# Fitting an antibody to an archaeal protein adenylyltransferase

This site on an archaeal protein adenylyltransferase posed a mixed chemical problem. A leucine and a phenylalanine sat directly beside an arginine, so a binder had to cover nonpolar surface while accommodating a positive charge.

Target sequence: MELSKEEIIKTLEKHRSYLHSCGLRSISLFGSFASGDFSRKSDIDFLVEFQEGRGLFRDTTNVKEFLEKLFDRRIDIVKPTLIRDELKSDILEGKRYEAKI

Starting antibody Fv: VH: EVQLVESGPGLVQPSQSLSITCTVSGFSHTEYDDHWVRQSPGKGLEWLGVIDDDGLKAYNAAFISRLSITKDNSKSQVFFKMNSLQPNDTAVYYCDRLVQLDGWLTYWGQGTLVTVSA VL: DVLMTQSPLSLPVSLGDQASISCRSSQTLLLGPDVNKLEWYLQKPGQSPKLLIYKASNRTYGVPDRFSGSGSGTDFTLKISRVEAEDLGVYYCFQALQYPETFGGGTKLEIK

Predicted complex (target, then binder):
């Protein structure tokens, strides 16, 4: 798959029903793929929110495995309320692109 | 070797609170769920709730008004507290940890029997 | 809540027999096109339950290949191709699709 910000978002939106069934409420691209500073080995970074009462091991593992298969690349999942303090400004103030799911 | 050990009171009077500590040793993974399950002759196995490595929780709605699960990662301990016990809360209480290694794997404690006197 | 119904409740066997245990859920356990949120546990006498099968058909670490899980949606089967003494105990199916996660009532595998 050719990996651009636009293709990643389009692909996420194509699978919105599945992502909802995995417990997601929102998903946004950030990091090197959002800024355009990625390489062939760069991880894809997603900021996710889960529905209330969702987002534990089984949910997170399913989403990560699905996205790794979908994009054929390592995926990092970050939840906003669990971002370490030292990384908060970099992640929250950087470019982010939300997929409409 | 990973071990989970439940430590609880044994006998509890009606209306009192139950506290159980699950102590985990030999474990070094960073992503996991800790689940609490009880087993009784009348109701079989019942899932009570879960807390993950980051402290995110979910509770069985039937117990949510009287159940609290917390943890102390520095001591590798998970704490289970349930208020207002009644005789039908008599059961063996388990903690279990779900992880991904090469596939999924669970580690269970031996369970601790809690008897609520009639 | 998702009701999990197992049959039979008791399954007497001779060692070396094939055993088959059924589990039916009150709602589909299929997530998306191909992930069934169904697990199988074994509780041997005097022991805690332990995971055997996850996602309906995946054996966990250390589970011999004589155990196989199959099924999709609402109907699931655990098969043991050649029962050994260490396989005796109570088998539970379990759904992990939605909270509260729920167990079946159990199937006791025992010697005739």
């Amino acid at each position: 798959m050719e990996l651009s910000k636009e293709e990643i978002i389009k692909t996420l939106e194509k699978h919105r029903s599945y992502l909802h069934s995995c417990g997601l409420r929102s998903i946004s691209l950030f990091g090197s793929f959002a800024s355009g500073d990625f390489s062939r080995k760069s991880d894809i970074d997603f900021l996710v929110e889960f529905q209330e009462g969702r987002g534990l091991f089984r949910d997170t593992t399913n989403v990560k495995e699905f996205l790794e298969k979908l994009f054929d690349r390592r995926i990092d999942i970050v939840k906003p309320t669990l971002i370490r303090d030292e990384l908060k400004s970099d992640i929250l103030e950087g470019k982010r692109y939300e997929a409409k799911i | 070797e990973v071990q989970l050990v439940e430590s609880g009171p044994g006998l509890v009077q009606p209306s009192q609170s139950l506290s159980i500590t699950c102590t985990v040793s030999g474990f070094s993974h960073t992503e996991y769920d800790d689940h609490w399950v009880r087993q009784s002759p009348g109701k079989g196995l019942e899932w009570l709730g879960v807390i993950d490595d980051d402290g995110l929780k979910a509770y069985n709605a039937a117990f949510i008004s009287r159940l609290s699960i917390t943890k102390d990662n520095s001591k590798s301990q998970v704490f289970f507290k349930m208020n207002s016990l009644q005789p039908n809360d008599t059961a063996v209480y388990y903690c279990d940890r779900l992880v991904q290694l090469d596939g999924w794997l669970t580690y269970w404690g031996q369970g601790t029997l809690v008897t609520v006197s009639a | 809540d998702v009701l999990m119904t197992q049959s039979p409740l008791s399954l007497p066997v001779s060692l070396g027999d094939q055993a088959s245990i059924s589990c039916r859920s009150s709602q589909t356990l299929l997530l998306g096109p191909d992930v069934n949120k169904l697990e199988w546990y074994l509780q041997k006498p005097g022991q805690s339950p332990k995971l055997l099968i996850y996602k309906a058909s995946n054996r966990t670490y250390g589970v011999p290949d004589r155990f196989s899980g199959s099924g999709s949606g609402t109907d699931f089967t655990l098969k043991i191709s050649r029962v050994e003494a260490e396989d005796l105990g109570v088998y539970y199916c379990f759904q992990a699709l939605q909270y509260p996660e729920t167990f079946g009532g159990g199937t006791k595998l025992e010697i005739k």

Binding was never measured, and every structure and outcome here was a computed prediction. Antibody residues are marked HC (heavy chain) or LC (light chain), unmarked residues belong to the target, and numbering is sequential along each chain.

Initially, HC Leu98 and HC Trp104 lay against Phe57 and Arg58, while LC Glu39 and LC Glu101 formed salt bridges with Arg58. Each mutant was built on the running best and compared with it.

## Asparagine in place of HC Gln100, phenylalanine in place of LC Thr60

Predicted binding was reduced. In CDR-H3, the glutamine had touched Phe57 and hydrogen-bonded to Glu65, whereas the threonine had no consistent contact. The shorter asparagine may have lacked reach, but this mutant could not be placed reliably.

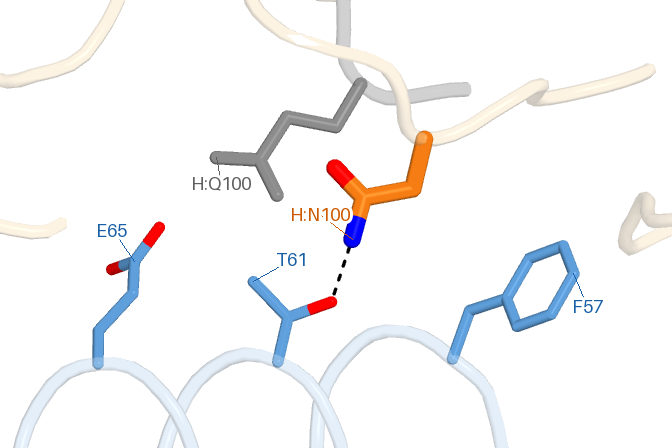
Asparagine in place of HC Gln100 is shown near Phe57, Thr61 and Glu65, with the old side chain gray, the new orange and the target blue. Dashes in these pictures mark polar contacts in a single prediction; the text counts only contacts that most of the models share.

## Phenylalanine in place of HC Gln100

This mutant outperformed the start in silico and became the running best. The ring gave up the hydrogen bond to Glu65 but rested against Phe57, Thr61 and Glu65. Broader packing along the target helix probably repaid the loss.

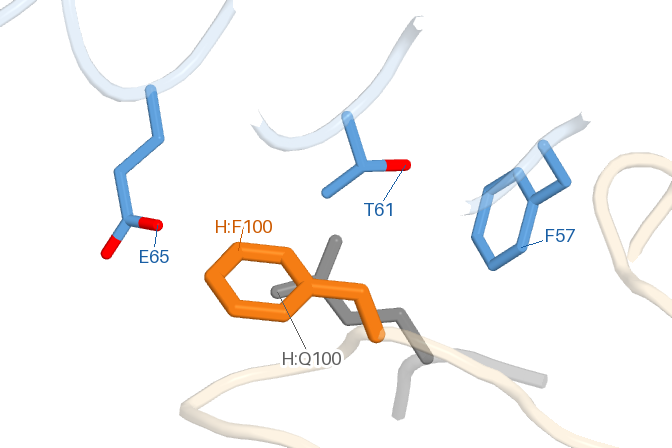
Phenylalanine in place of HC Gln100 appears with Phe57, Thr61 and Glu65.

## Aspartate in place of HC Glu31, glycine in place of HC Leu101, serine in place of LC Gly32

Predicted affinity decreased sharply. HC Glu31 had lain against Phe57, LC Gly32 had grazed Tyr18 and Ser21, and HC Leu101 had no regular partner. No dependable complex emerged to explain the loss.

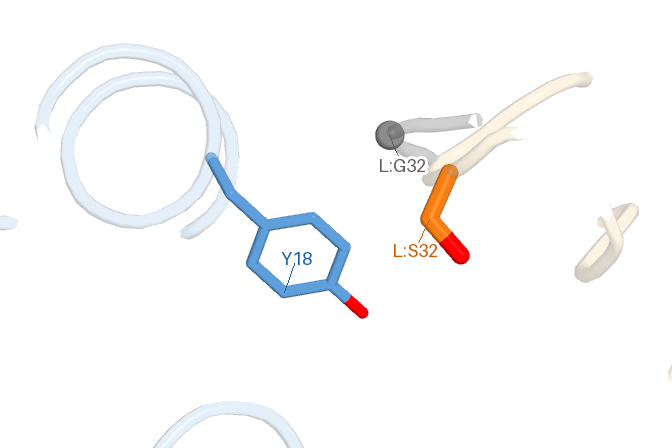
Serine in place of LC Gly32 is overlaid on the earlier pose near Tyr18.

## Tryptophan in place of HC Glu31, phenylalanine in place of HC Tyr32, methionine in place of HC Val50

The mutant underperformed badly in silico, and its placement was uncertain. The first two positions had bordered Phe57, and the valine had contacted Leu56. The larger tryptophan and methionine may have crowded this nonpolar patch.

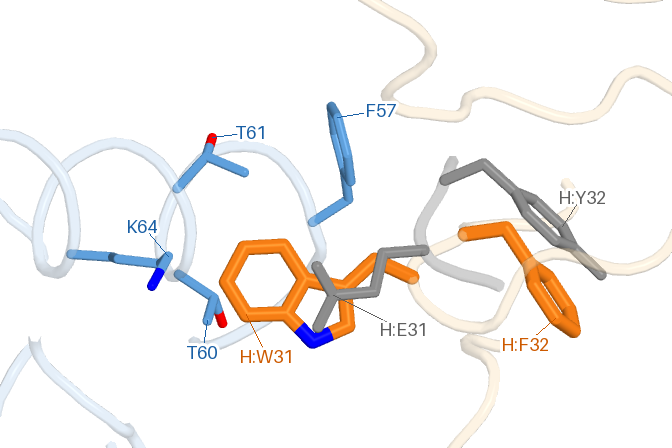
Tryptophan and phenylalanine in place of HC Glu31 and HC Tyr32 appear with Phe57, Thr60, Thr61 and Lys64.

## Aspartate in place of HC Glu31, serine in place of LC Gly32

Predicted binding was greatly reduced, with no trustworthy pose. These two small substitutions, beside Phe57 and Tyr18, thus sufficed for a large loss even with HC Leu101 intact. The earlier contacts did not explain why.

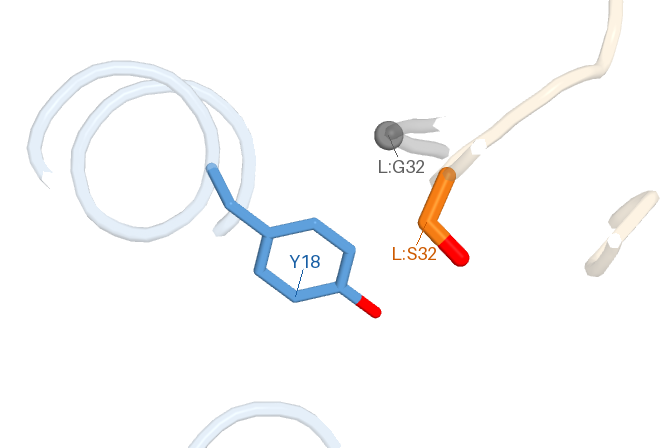
Serine in place of LC Gly32 is superimposed on the earlier pose beside Tyr18.

## Tyrosine in place of HC Asp33

This substitution was predicted to impair binding severely. The CDR-H1 aspartate had hydrogen-bonded to the backbone of Phe57 and Arg58. A bulky ring probably could not fit so near the main chain, although its position remained unresolved.

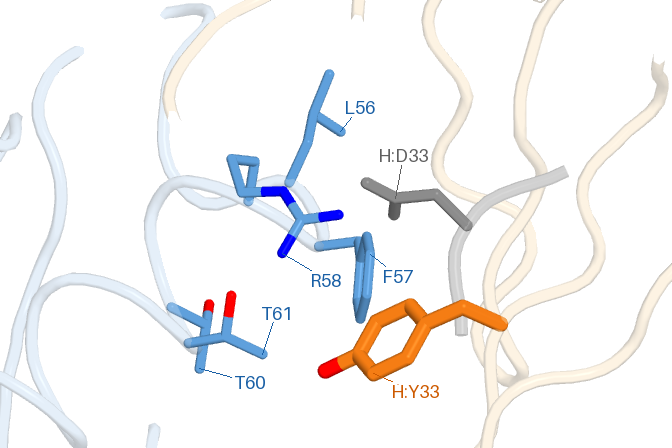
Tyrosine in place of HC Asp33 appears with Leu56, Phe57 and Arg58.

## Serine in place of LC Gly32, glutamine in place of LC Lys37

Predicted affinity increased, and both CDR-L1 substitutions were carried forward. The lysine had hydrogen-bonded to Asn62 but held its positive charge near Arg58. Neutral glutamine only brushed both residues, plausibly easing repulsion, while serine settled against Tyr18, so either could have contributed. LC Lys55 also traded its salt bridge with Glu65 for a hydrogen bond to Asn62.

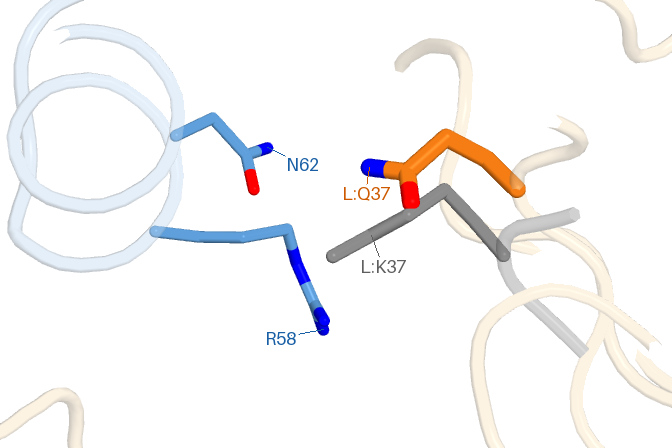
Glutamine in place of LC Lys37 appears with Arg58 and Asn62.

## Tryptophan in place of HC Leu98, asparagine in place of both HC Trp104 and LC Lys55

Predicted binding was much reduced, and no reliable pose emerged. HC Leu98 had flanked Arg58, HC Trp104 had covered Phe57, Arg58 and Thr61, and LC Lys55 had bonded to Asn62. Relocating the large ring may have disrupted the central packing.

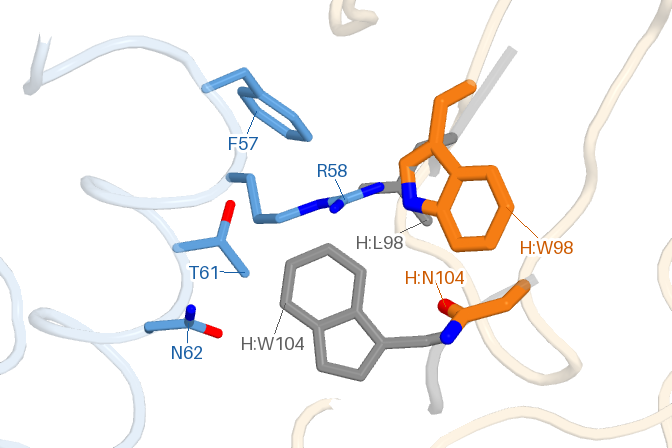
Asparagine in place of HC Trp104 and tryptophan in place of HC Leu98 appear with Phe57, Arg58 and Thr61.

## Aspartate in place of HC Glu31, arginine in place of HC Leu56, asparagine in place of HC Ala58

Predicted binding improved, making this the running best. In CDR-H2, the leucine had contacted only target Leu56, whereas arginine also reached Gly55 and Lys79, despite the latter's like charge. Asparagine turned a glancing contact with Gly53 into a backbone hydrogen bond. These gains may have outweighed looser contact with Phe57 at HC position 31 and the withdrawal of HC Phe100 from Thr61 and Glu65.

HC Asp31 and LC Ser32, earlier a damaging pair, now coexisted, suggesting that their effect depended on the surrounding sequence.

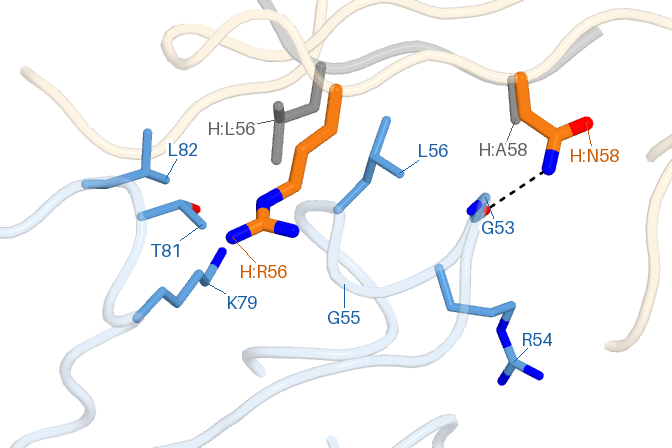
Arginine and asparagine in place of HC Leu56 and HC Ala58 appear with target Gly53, Gly55, Leu56 and Lys79.

## Aspartate in place of LC Pro33, isoleucine in place of LC Val35, serine in place of LC Thr60

Predicted binding was essentially unchanged, so the running best stood. Aspartate lost the proline's contact with Tyr18, but LC Ser32 moved against that ring, perhaps compensating. Isoleucine only skimmed Tyr18, and LC position 60 stayed clear of the target.

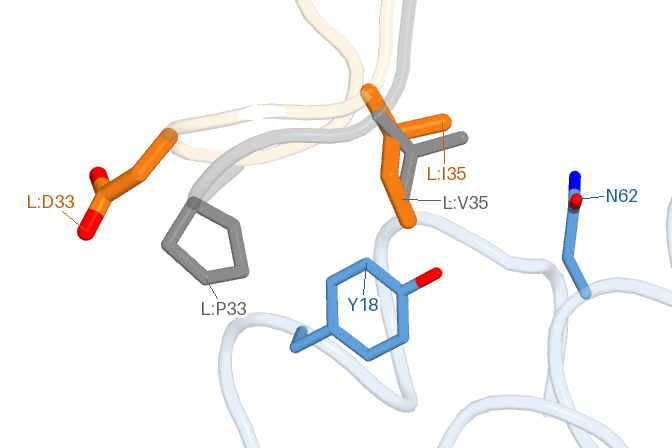
Isoleucine and aspartate in place of LC Val35 and LC Pro33 appear with Tyr18 and Asn62.

## Histidine in place of LC Gln37

Predicted affinity decreased steeply. Glutamine had by now formed a hydrogen bond to Asn62, and histidine kept it. Only the contact between LC Leu31 and Asn62 disappeared, which hardly explained so large a drop.

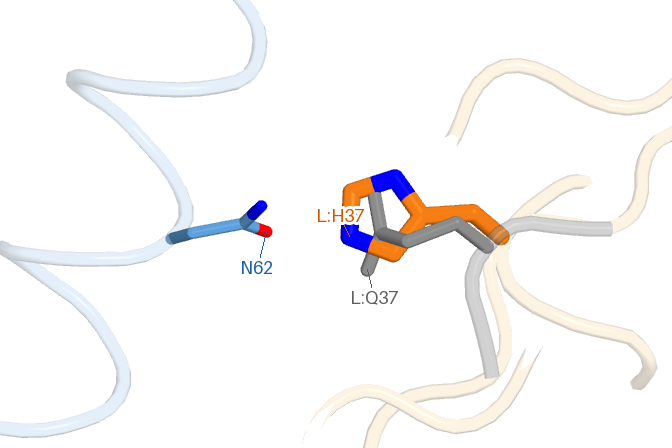
Histidine in place of LC Gln37 appears with Asn62.

## Tyrosine in place of LC Val35, glutamine in place of LC Ala96

This mutant roughly matched the running best in silico and was not kept. Tyrosine packed against Asn62 and hydrogen-bonded to it, but LC Gln37 lost its own bond there, suggesting an even exchange. The new glutamine contacted Arg58, as alanine had.

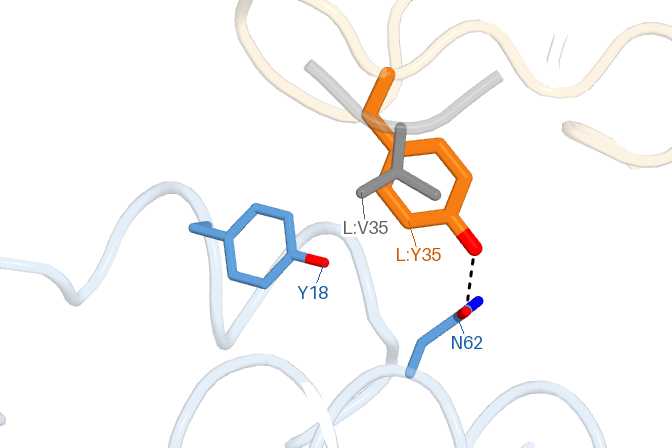
Tyrosine in place of LC Val35 appears with Tyr18 and Asn62.

## Proline in place of HC Asp31, leucine in place of HC Asp33, threonine in place of LC Ala96

Together these were predicted to impair binding greatly. Proline met Phe57, and threonine stayed against Arg58. Leucine preserved packing with Leu56 and Phe57, but its side chain could not hydrogen-bond to the Phe57 backbone. That loss was a plausible cause, although HC Asp52 picked up such a bond and HC Leu98 also lost its packing.

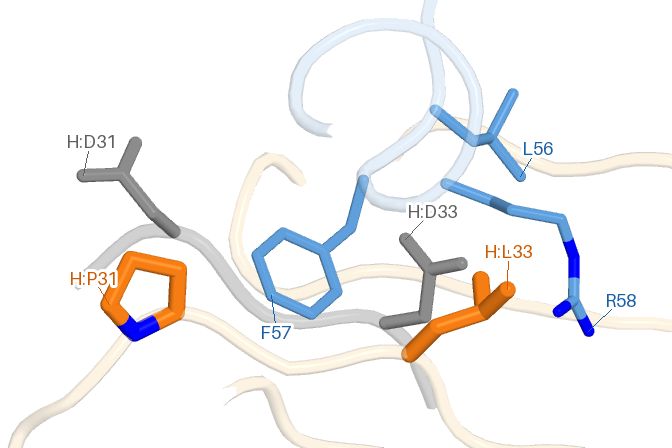
Leucine and proline in place of HC Asp33 and HC Asp31 appear with Leu56, Phe57 and Arg58.

## Leucine in place of HC Arg56, glutamine in place of HC Asn58, asparagine in place of HC Phe100

The mutant underperformed in silico. Glutamine retained the bond to Gly53, and asparagine still touched Phe57, but leucine no longer reached Gly55 or Lys79. The smaller footprint may have contributed.

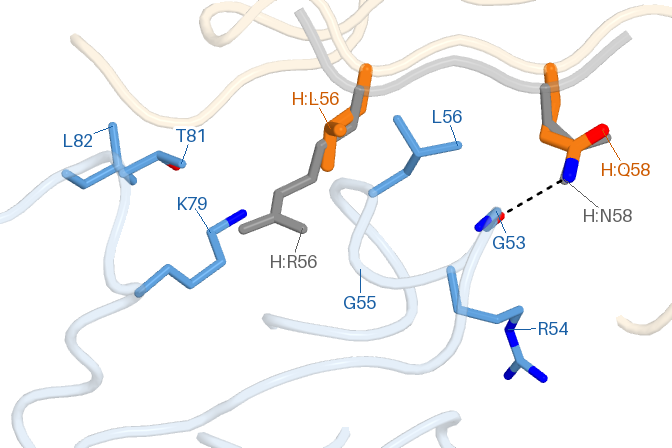
Leucine and glutamine in place of HC Arg56 and HC Asn58 appear with target Gly53, Gly55, Leu56 and Lys79.

## Glutamate in place of HC Asp52, isoleucine in place of HC Phe100

A large decrease in predicted affinity followed. Glutamate stayed against Leu56 and added a salt bridge to Lys79. Isoleucine still met Phe57, but HC Trp104 lost that ring and LC Gln37 lost its bond to Asn62, perhaps outweighing the new charge pair.

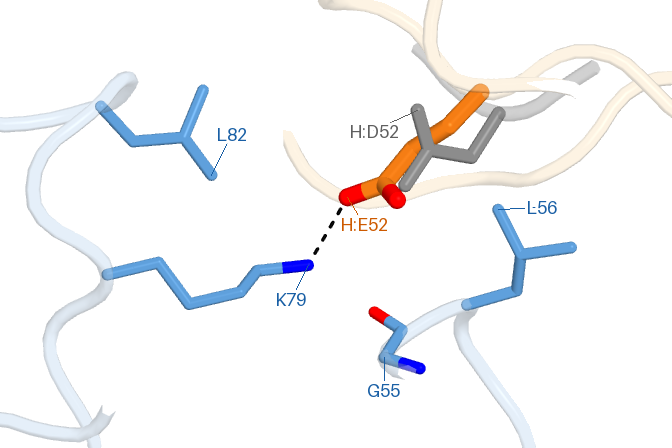
Glutamate in place of HC Asp52 appears with Gly55, Leu56, Lys79 and Leu82.

## Asparagine in place of HC Phe100, glutamate in place of LC Gln37

Predicted binding stayed about level, and neither substitution was adopted. Asparagine maintained contact with Phe57, and glutamate maintained the hydrogen bond to Asn62. Either the aromatic ring had become dispensable or the glutamate offset its loss.

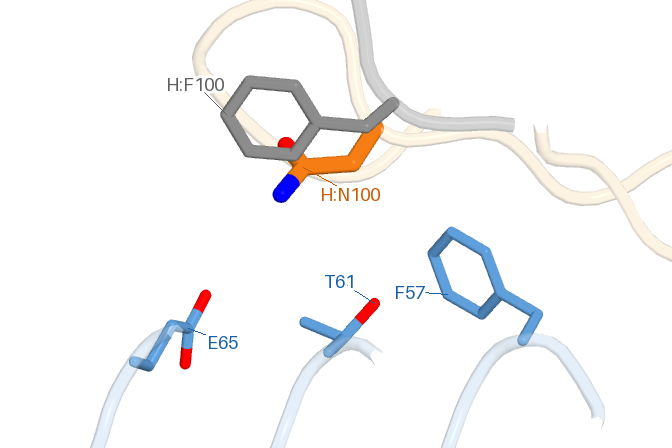
Asparagine in place of HC Phe100 appears with Phe57, Thr61 and Glu65.

## Glutamate in place of HC Arg56, tyrosine in place of LC Phe94, glutamine in place of LC Tyr99

These substitutions reduced predicted binding. Glutamate formed a salt bridge with Lys79 but lost Gly55. In CDR-L3, tyrosine still grazed Arg58, while glutamine gave up faint contacts with Arg54 and Leu56. Coverage of this loop may have mattered more than complementary charge.

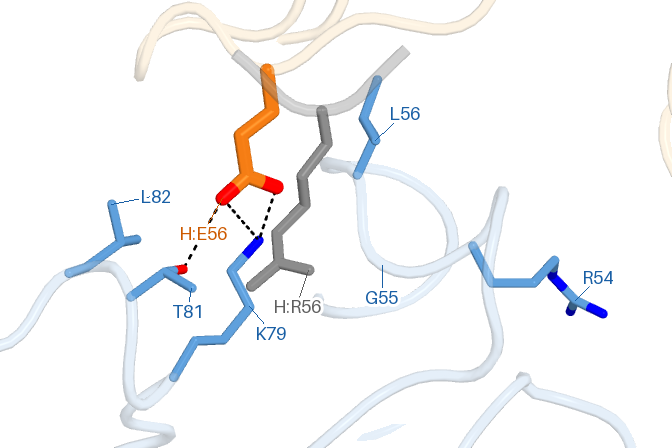
Glutamate in place of HC Arg56 appears with Arg54, Gly55, Leu56 and Lys79.

## The final design and what the target wanted

The overall best, which far outperformed the start in silico, carried HC Asp31, HC Arg56, HC Asn58, HC Phe100, LC Ser32 and LC Gln37.

Final sequence: VH: EVQLVESGPGLVQPSQSLSITCTVSGFSHTDYDDHWVRQSPGKGLEWLGVIDDDGRKNYNAAFISRLSITKDNSKSQVFFKMNSLQPNDTAVYYCDRLVFLDGWLTYWGQGTLVTVSA VL: DVLMTQSPLSLPVSLGDQASISCRSSQTLLLSPDVNQLEWYLQKPGQSPKLLIYKASNRTYGVPDRFSGSGSGTDFTLKISRVEAEDLGVYYCFQALQYPETFGGGTKLEIK

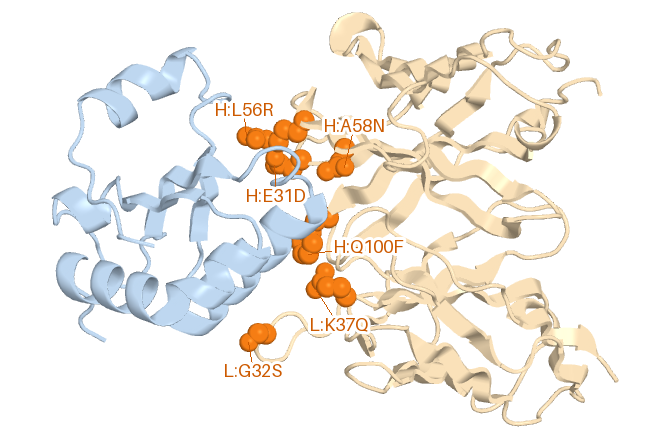
The whole complex is shown with the target pale blue, the antibody pale orange and the substituted side chains as orange spheres.

The predictions favored nonpolar cover for Phe57 from HC Leu98, HC Trp104 and, less strictly, HC Phe100. They also favored a small hydrogen-bond acceptor, HC Asp33, at the adjacent backbone. LC Glu39 and LC Glu101 paired with Arg58, though neither was varied.

Around this core, the favored design had a long side chain at HC position 56, an amide at HC position 58 for the Gly53 backbone, and glutamine at LC position 37 for Asn62. The predictions argued against bulky residues at HC position 33, histidine and probably lysine at LC position 37, and rearranging the packing around HC Trp104. New salt bridges to Lys79 were no guarantee of gain, since they appeared only in multiple mutants with reduced predicted binding.